The surface this nanobody covers lies on subunit F of a bacterial V-type ATP synthase. It is an extended loop flanked by helices, with a basic patch on one side, an acidic patch on the other, and hydrophobic side chains in between.

The target's sequence is MMEIALIGDRHTIYGFRLAGIKKTFLIEDSRQEDIRGILKDLFEDSTALILITEKIAAKIRVLLEEANRFRKGIMPIILQIPDSGGPLISAVDPMRELIKRTVGFEIA

The starting nanobody's sequence is QVQLQESGGGLVQAGGSLRLSCAASGRTSDISQMGWFRQAPGKEREFVAAVYLDWDKTYYADSVKGRFTISRDNAKNTVFLQMNSLKPEDTAVYYCAGSDPYLSPSRPNLYDYWGKGTQVTVSS

Structure prediction before any mutation:
Amino acid sequence: MMEIALIGDRHTIYGFRLAGIKKTFLIEDSRQEDIRGILKDLFEDSTALILITEKIAAKIRVLLEEANRFRKGIMPIILQIPDSGGPLISAVDPMRELIKRTVGFEIA
Amino acid sequence: QVQLQESGGGLVQAGGSLRLSCAASGRTSDISQMGWFRQAPGKEREFVAAVYLDWDKTYYADSVKGRFTISRDNAKNTVFLQMNSLKPEDTAVYYCAGSDPYLSPSRPNLYDYWGKGTQVTVSS
């Protein structure tokens, strides 16, 4: 259905992976060239939604703008989320409702 | 809680081929990315190839492009490195590495799990 990617810190990533989100990226200590490649691949693969934690989004803002030049249409949608999410037992349904409210259509 | 085991190393003549295997066991559903690194004596560990498992994206070091192929067997949680047209400079200990989240494929410091390595020796 709709594919979601998450770029975040280790704590947030493990919380979302526990909830079943597999397309998660840890880019701490990554070189700009590597991050650029990841973003290019995400845009080329028609990712529907990219969730990015706030500190990381600020750090890679220029790289995000560069990748955005390859966008065709409205996808991927980029949504910033809080940096420290805490332990997540299961947040899939609440997260789906937040995303639905934000982007205006249902996700899988 | 993830264990990686390499196999398939050995001695081969230049121009020959060798196939390495890396079997993952334990909580393999927590592995998103697997890769191969190599280390020759006196050198730093260098990237060879990687695959994003749920995405099927592959990456290769320039020195092995066209000669090496990374592939996988989902049923057995196994990743392979087919090495063709081997050269003496490919001689090294080859390590399998794995990670829970997707990472920059070429950065060994980011991988969480490592095998013990298998020796590949290419004679002239």

Residues are numbered sequentially along each chain, not by an antibody scheme. Every structure here is a computed model, and every binding outcome is a prediction drawn from such models, not a measurement.

At the outset, the binder's CDR2 lies over target Phe25 and reaches the acidic Asp41 and Asp45, while CDR3 follows the loop around target Leu26. Changes are always in the binder, and each variant is compared with the running best.

We begin in CDR1 with Ser32 to Asn. The serine hydrogen-bonds to target Arg17. Predicted affinity is essentially unchanged, so the starting design stays. Asparagine only grazes Arg17, which suggests that bond matters little.

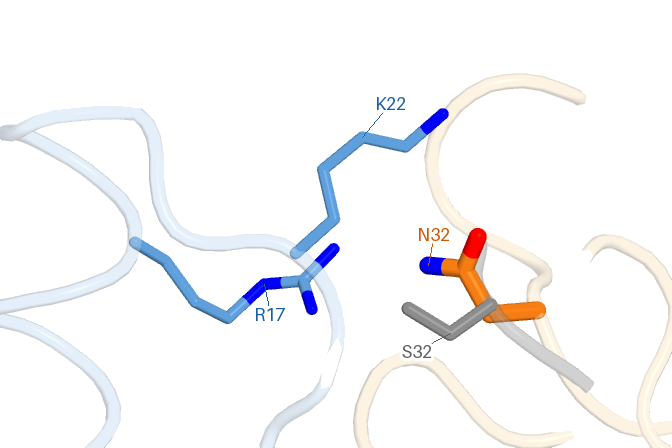
Ser32 to Asn beside target Arg17 and Lys22, with the old side chain gray, the new one orange and the target's residues blue. Here and below, any dashes link polar atoms that lie close in one sampled model; the discussion ignores those that don't recur across predictions.

Next is Asp54 to Thr in CDR2, where the aspartate hardly reaches target Lys22. Predicted affinity increases, and this becomes the running best. Threonine rests against Lys22 and hydrogen-bonds to its backbone, while binder Tyr52, Trp55 and Tyr59 all gain contact with target Ile38. The benefit may lie in how the whole loop settles.

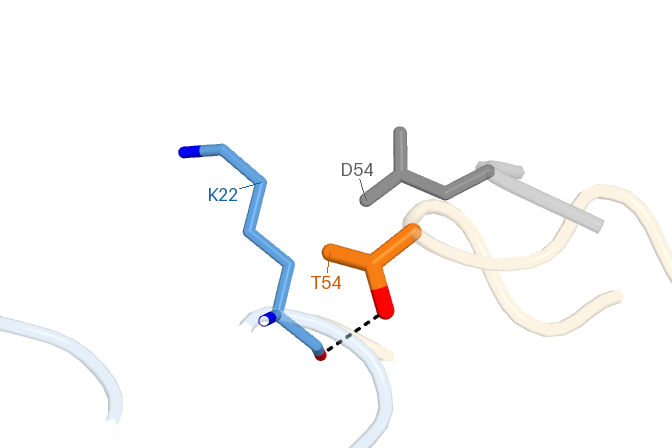
Asp54 to Thr, with target Lys22.

In CDR3, take Pro101 to Leu. The proline touches target Arg17 and Thr24 and makes a backbone hydrogen bond with Leu26. Predicted binding is much weaker. No reliable pose emerges, so contacts cannot tell us why.

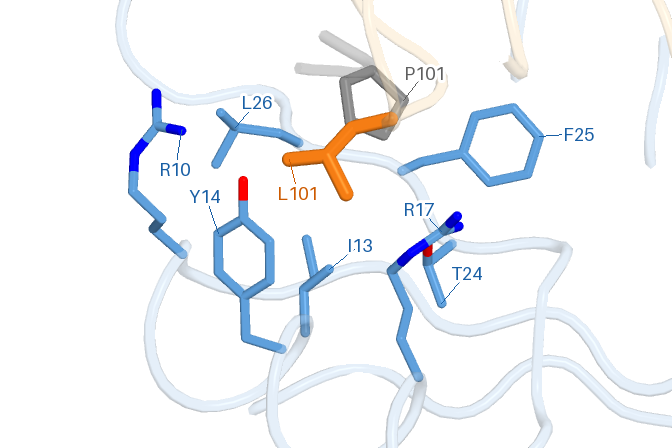
Pro101 to Leu, with target Ile13, Arg17, Thr24 and Leu26.

Now we pair Asp100 to Glu with Arg107 to Ala. The aspartate forms a salt bridge with target Arg10, hydrogen-bonds to Tyr14 and touches Leu26; the arginine lies against target Arg31. The pair is expected to enhance affinity and is carried forward. The longer glutamate bridges both Arg10 and Arg17, and alanine still touches Arg31 without pressing one positive charge against another. Either could account for the gain.

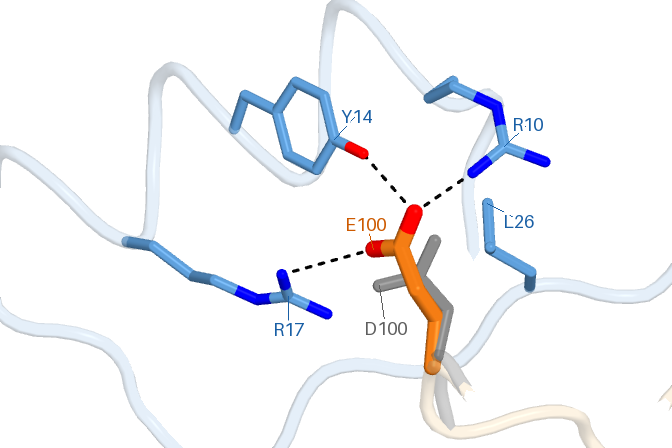
Asp100 to Glu, with target Arg10, Tyr14, Arg17 and Leu26.

Consider Leu103 to Asn with Ser106 to Lys. The leucine nestles among target Ile7, Phe25, Ile27, Ile35 and Ile38, and the serine hydrogen-bonds to target Arg31 and Asp34. Predicted affinity decreases sharply, and the model cannot place the binder with confidence. A polar amide probably suits that hydrophobic cluster poorly, though the lysine may share the blame.

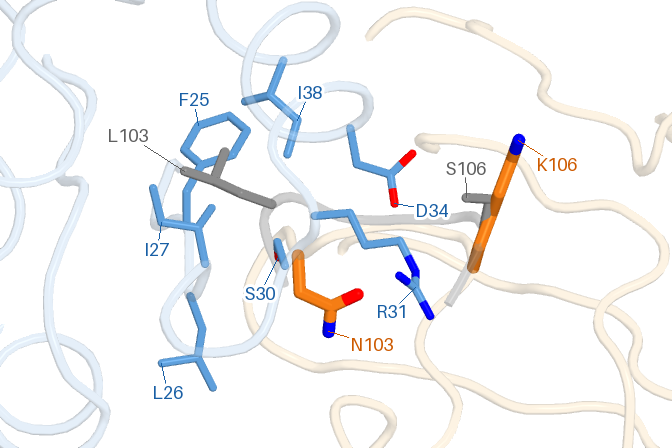
Leu103 to Asn and Ser106 to Lys, with target Phe25, Ile27, Arg31, Asp34 and Ile38.

Tyr52 to Phe removes the hydroxyl from a CDR2 ring that sits on target Phe25 and Ile38. This is expected to reduce affinity greatly. The ring keeps both partners, but binder Tyr59, Pro101 and Tyr102 lose their contacts with target Asp41, Arg17 and Glu28, respectively. The cost seems to arise away from the changed residue.

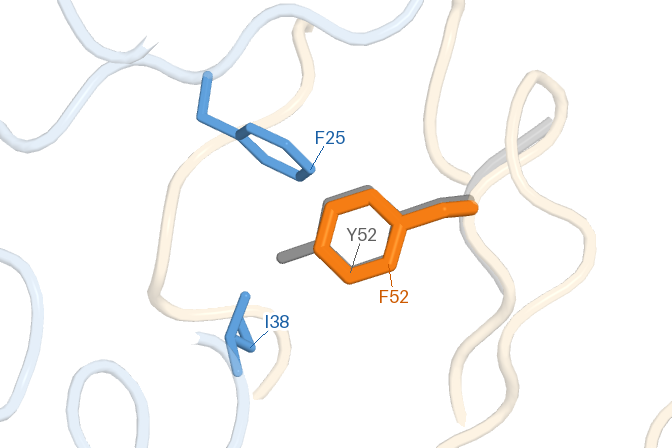
Tyr52 to Phe, with target Phe25 and Ile38.

The next variant combines Thr54 to Gly, Pro101 to Leu and Leu103 to Val. Threonine holds target Lys22, proline meets Arg17 and the Leu26 backbone, and leucine fills the hydrophobic cluster. Predicted binding is stronger, and all three changes join the running best.

Gly54 makes no lasting contact, Val103 touches only target Leu26, and Leu101 spreads across target Ile13, Tyr14, Arg17 and Leu26. Binder Tyr102 gains target Lys23 and Phe25. Leu101 fared badly alone, so perhaps its smaller partners let the loops shift to accommodate it, but no single change can take the credit.

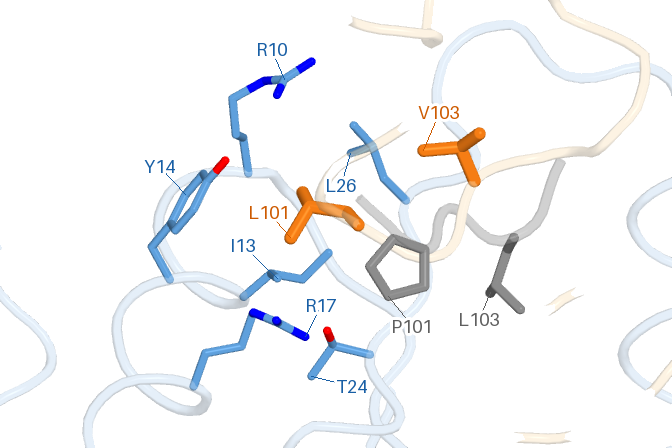
Leu103 to Val and Pro101 to Leu, with the old binder laid onto the new pose beside target Ile13, Tyr14, Arg17 and Leu26.

We turn to Tyr102 to His. The tyrosine lies against target Lys23 and Phe25, and its backbone pairs with Leu26. Predicted affinity decreases steeply. Histidine keeps Phe25 and the pairing and adds a hydrogen bond to the target's Thr24 backbone, but loses Lys23. A smaller, more polar ring probably covers this patch less well.

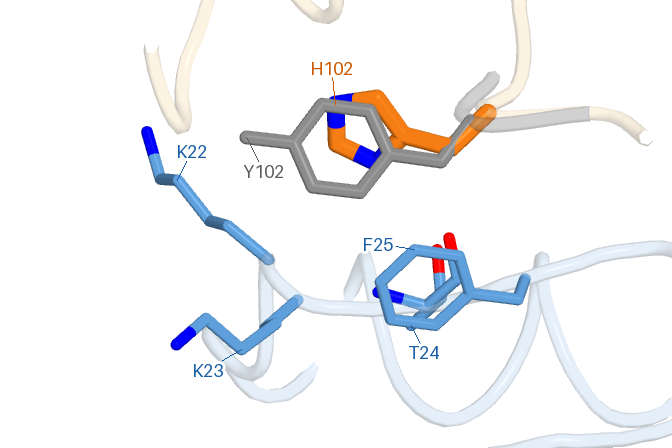
Tyr102 to His, with target Lys23, Thr24 and Phe25.

Then come Ser32 to Ala, Tyr52 to Arg and Asp112 to Glu. The serine brushes target Arg17, the tyrosine sits on Phe25 and Ile38, and the CDR3 aspartate has no regular partner. Predicted binding is far weaker. Ala32 has no stable contact, Glu112 only skims target Arg10 and Tyr14, and Arg52 keeps the tyrosine's partners. Binder Ser104 loses its backbone bond to target Leu26. Placing a charge on hydrophobic residues is a plausible cause, though not an isolated one.

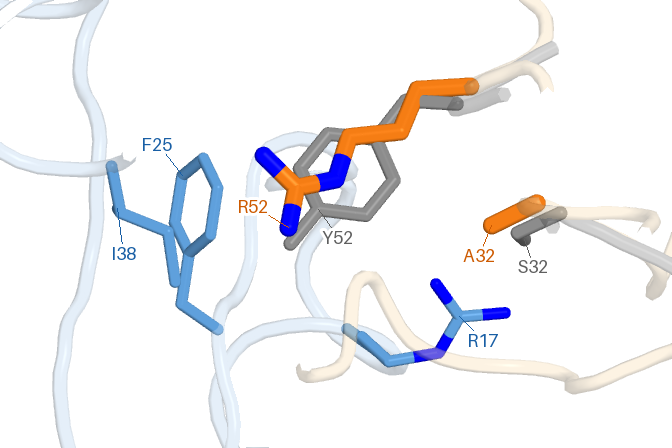
Tyr52 to Arg and Ser32 to Ala, with target Arg17, Phe25 and Ile38.

Ser106 to Arg replaces a residue that hydrogen-bonds to target Asp34 through both backbone and side chain. Predicted affinity decreases. Arginine forms a salt bridge with Asp34 and touches Arg31 and Glu33, yet binder Ser104 again loses its backbone bond to target Leu26. The long side chain may gain its salt bridge by displacing the loop.

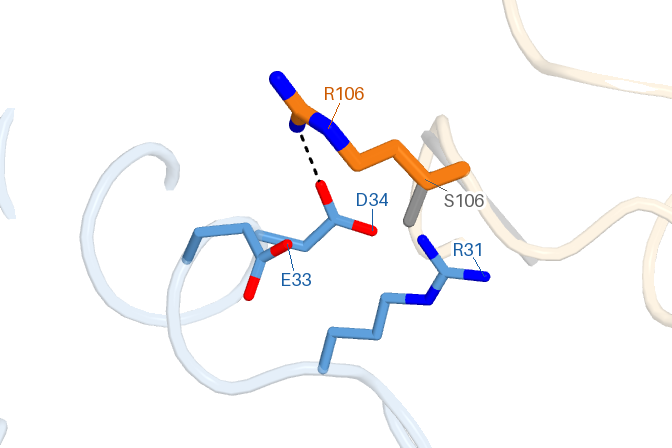
Ser106 to Arg, with target Arg31, Glu33 and Asp34.

With Leu101 to Tyr, we alter the residue spanning target Ile13, Tyr14, Arg17 and Leu26. The change is expected to reduce affinity. Tyrosine retains only Ile13 and Arg17, while binder Glu100 and Ser104 lose hydrogen bonds to target Tyr14 and Leu26. The flat ring apparently fits less well than branched leucine.

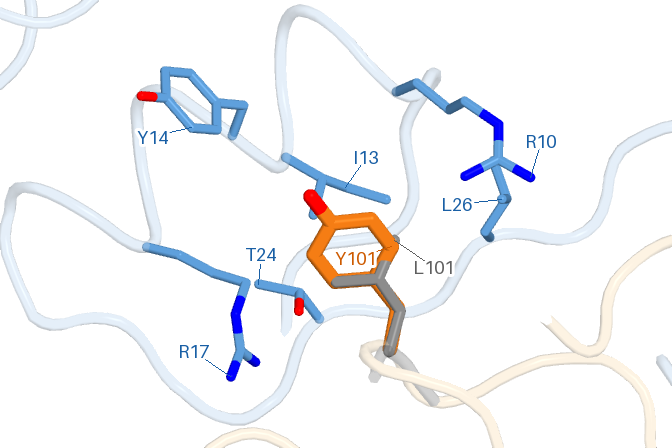
Leu101 to Tyr, with target Ile13, Tyr14, Arg17 and Leu26.

Now take Tyr59 to Leu with Tyr102 to His. Tyr59, in CDR2, touches target Gly37 and hydrogen-bonds to Asp41; Tyr102 covers Lys23 and Phe25. Predicted binding is much weaker. Leucine has no hydroxyl and scarcely reaches Asp41. Histidine keeps Lys23 this time, but binder Ser104 loses hydrogen bonds to target Leu26 and Ser30. Since histidine was costly alone, the leucine's share is unclear.

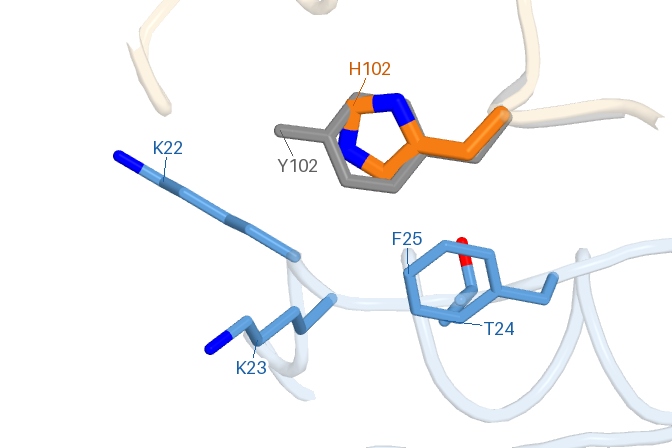
Tyr102 to His, with target Lys23, Thr24 and Phe25.

Another variant joins Tyr59 to Trp, Pro105 to Leu and Leu110 to Asn. The tyrosine meets target Gly37 and Asp41, the proline rests on Asp34, and the leucine lightly contacts Arg10, Leu26, Glu28 and Ser30. Predicted affinity decreases drastically. With three changes and no dependable pose, the cause remains open.

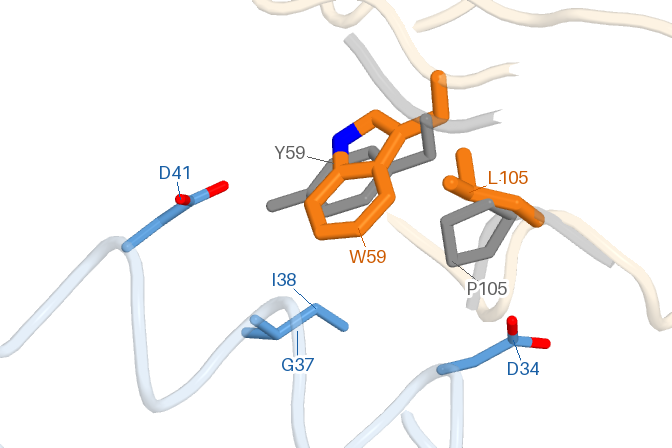
Tyr59 to Trp and Pro105 to Leu, with target Asp34, Gly37, Ile38 and Asp41.

Ser104 to Arg changes a CDR3 residue that pairs with the backbone of target Leu26, hydrogen-bonds to Ser30 and touches Asp34. This is expected to reduce affinity severely. The model finds no convincing arrangement, perhaps because arginine cannot fit where the two backbones run so close.

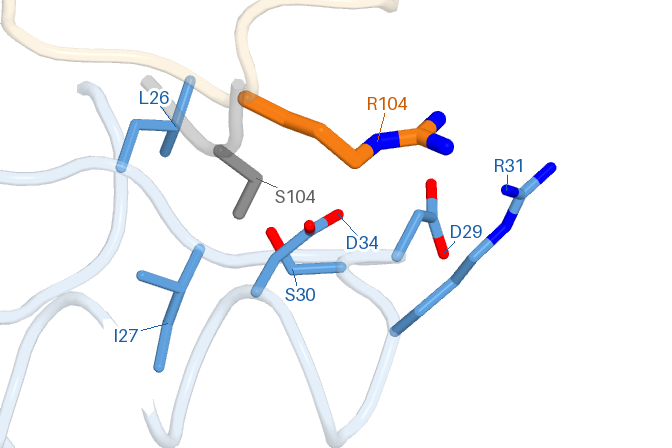
Ser104 to Arg, with target Leu26, Ser30, Arg31 and Asp34.

We return to Tyr52 to Phe, now alongside Gly54, Leu101 and Val103, with the tyrosine still on target Phe25 and Ile38. Predicted affinity increases, giving a new running best. The ring's partners are unchanged, but binder Ser104 trades its bond to target Ser30 for one to the Glu28 backbone and gains Ile27 and Arg31. Local contacts do not explain the reversal; the effect seems to depend on the surrounding loops.

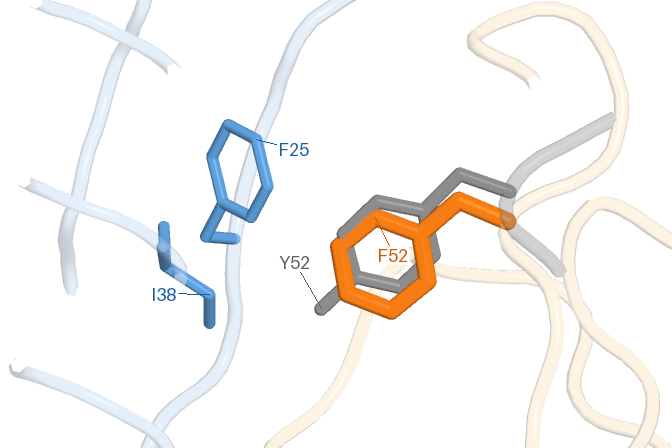
Tyr52 to Phe, with target Phe25 and Ile38.

Next we combine Asp30 to Ser, Tyr102 to Arg and Ser104 to Ala. The CDR1 aspartate has no persistent contact, the tyrosine covers target Lys23 and Phe25, and the serine touches Ile27, Arg31 and Asp34 while bonding to Glu28. Predicted binding is weaker. Binder Ser30 stays unengaged, and both backbone bonds to target Leu26 survive. However, Arg102 loses Lys23, and Ala104 loses Ile27, Glu28 and Arg31. Either set of losses could be responsible.

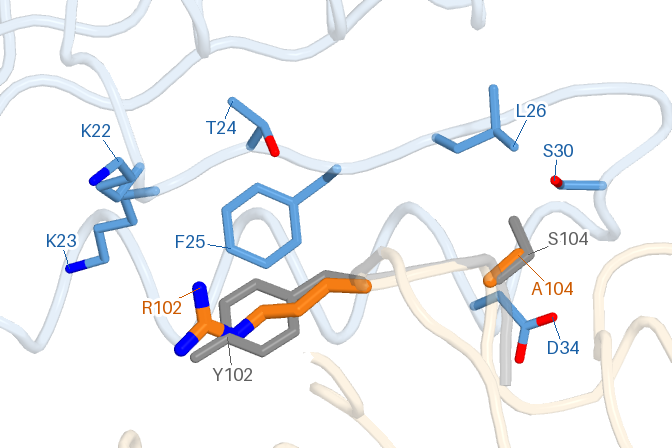
Ser104 to Ala and Tyr102 to Arg, with target Lys23, Phe25, Leu26 and Asp34.

Consider Ser104 to Tyr with Asn109 to His, both replacing CDR3 residues that hydrogen-bond to target Glu28. Predicted affinity decreases markedly, with no trustworthy pose. Crowding at 104 would agree with the arginine result, although histidine may contribute.

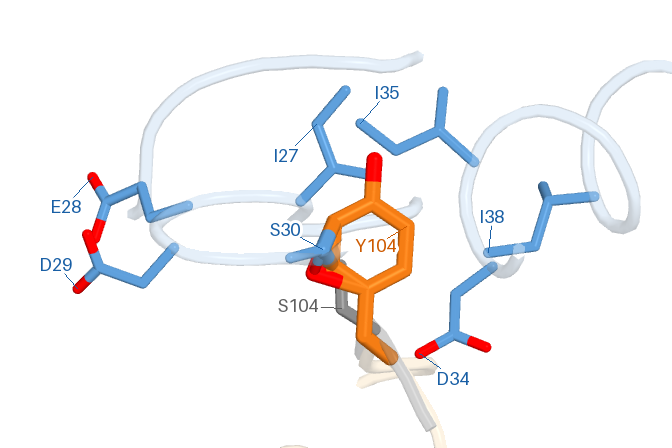
Ser104 to Tyr, with target Ile27, Glu28, Ser30 and Asp34.

Take Tyr59 to Phe with Tyr102 to Leu. The first tyrosine touches target Gly37 and Ile38 and bonds to Asp41; the second covers Lys23 and Phe25. Predicted binding is far weaker, and the binder's placement is uncertain. Losing the hydroxyl at 59, the ring at 102, or both may be the reason.

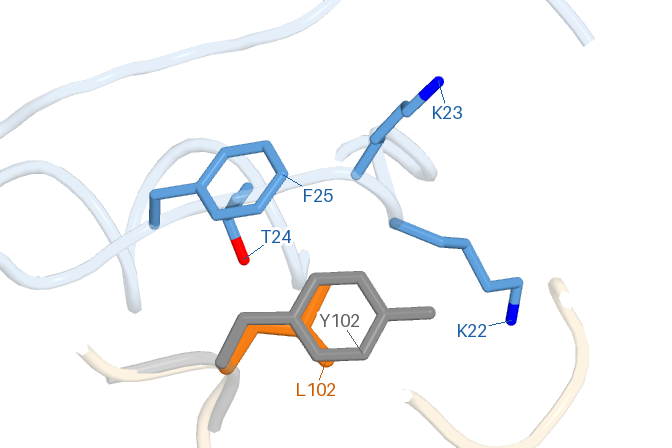
Tyr102 to Leu, with target Lys23, Thr24 and Phe25.

The best design overall therefore carries Phe52, Gly54, Glu100, Leu101, Val103 and Ala107. Its predicted binding is much stronger than that of the starting design, and its interface is modelled with confidence.

Its sequence is QVQLQESGGGLVQAGGSLRLSCAASGRTSDISQMGWFRQAPGKEREFVAAVFLGWDKTYYADSVKGRFTISRDNAKNTVFLQMNSLKPEDTAVYYCAGSELYVSPSAPNLYDYWGKGTQVTVSS

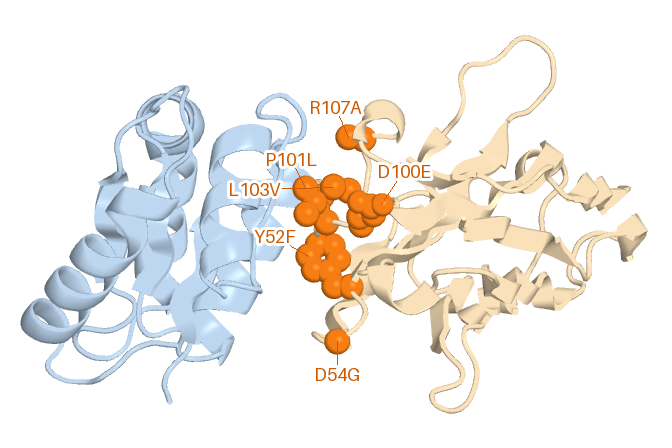
The final complex, with the target pale blue, the binder pale orange and side chains that differ from the start as orange spheres.

So what does this target want? The predictions favor a CDR3 that pairs with the backbone of target Leu26 through binder positions 102 and 104, with tyrosine at 102 covering Lys23 and Phe25. Small, polar serines suit 104 and 106, near target Glu28 and Asp34. Leucine at 101 suits the patch around target Ile13 and Tyr14, though it helped only in company with Gly54 and Val103. Glu100 and Ala107 are likewise favored as a pair.

In CDR2, the predictions favor an aromatic ring at 52 over target Phe25 and Ile38, and tyrosine at 59 bonding to Asp41. Binder Trp55 and Lys57 engage target Asp41 and Asp45 as well, but were never varied.

The predictions argue against bulk at binder positions 104 and 106, against replacing Tyr102 and, less firmly, against replacing Tyr59 or putting polar side chains at 52 or 103. Avoid buying a salt bridge at the cost of backbone pairing, and judge each change in the context of the loops around it.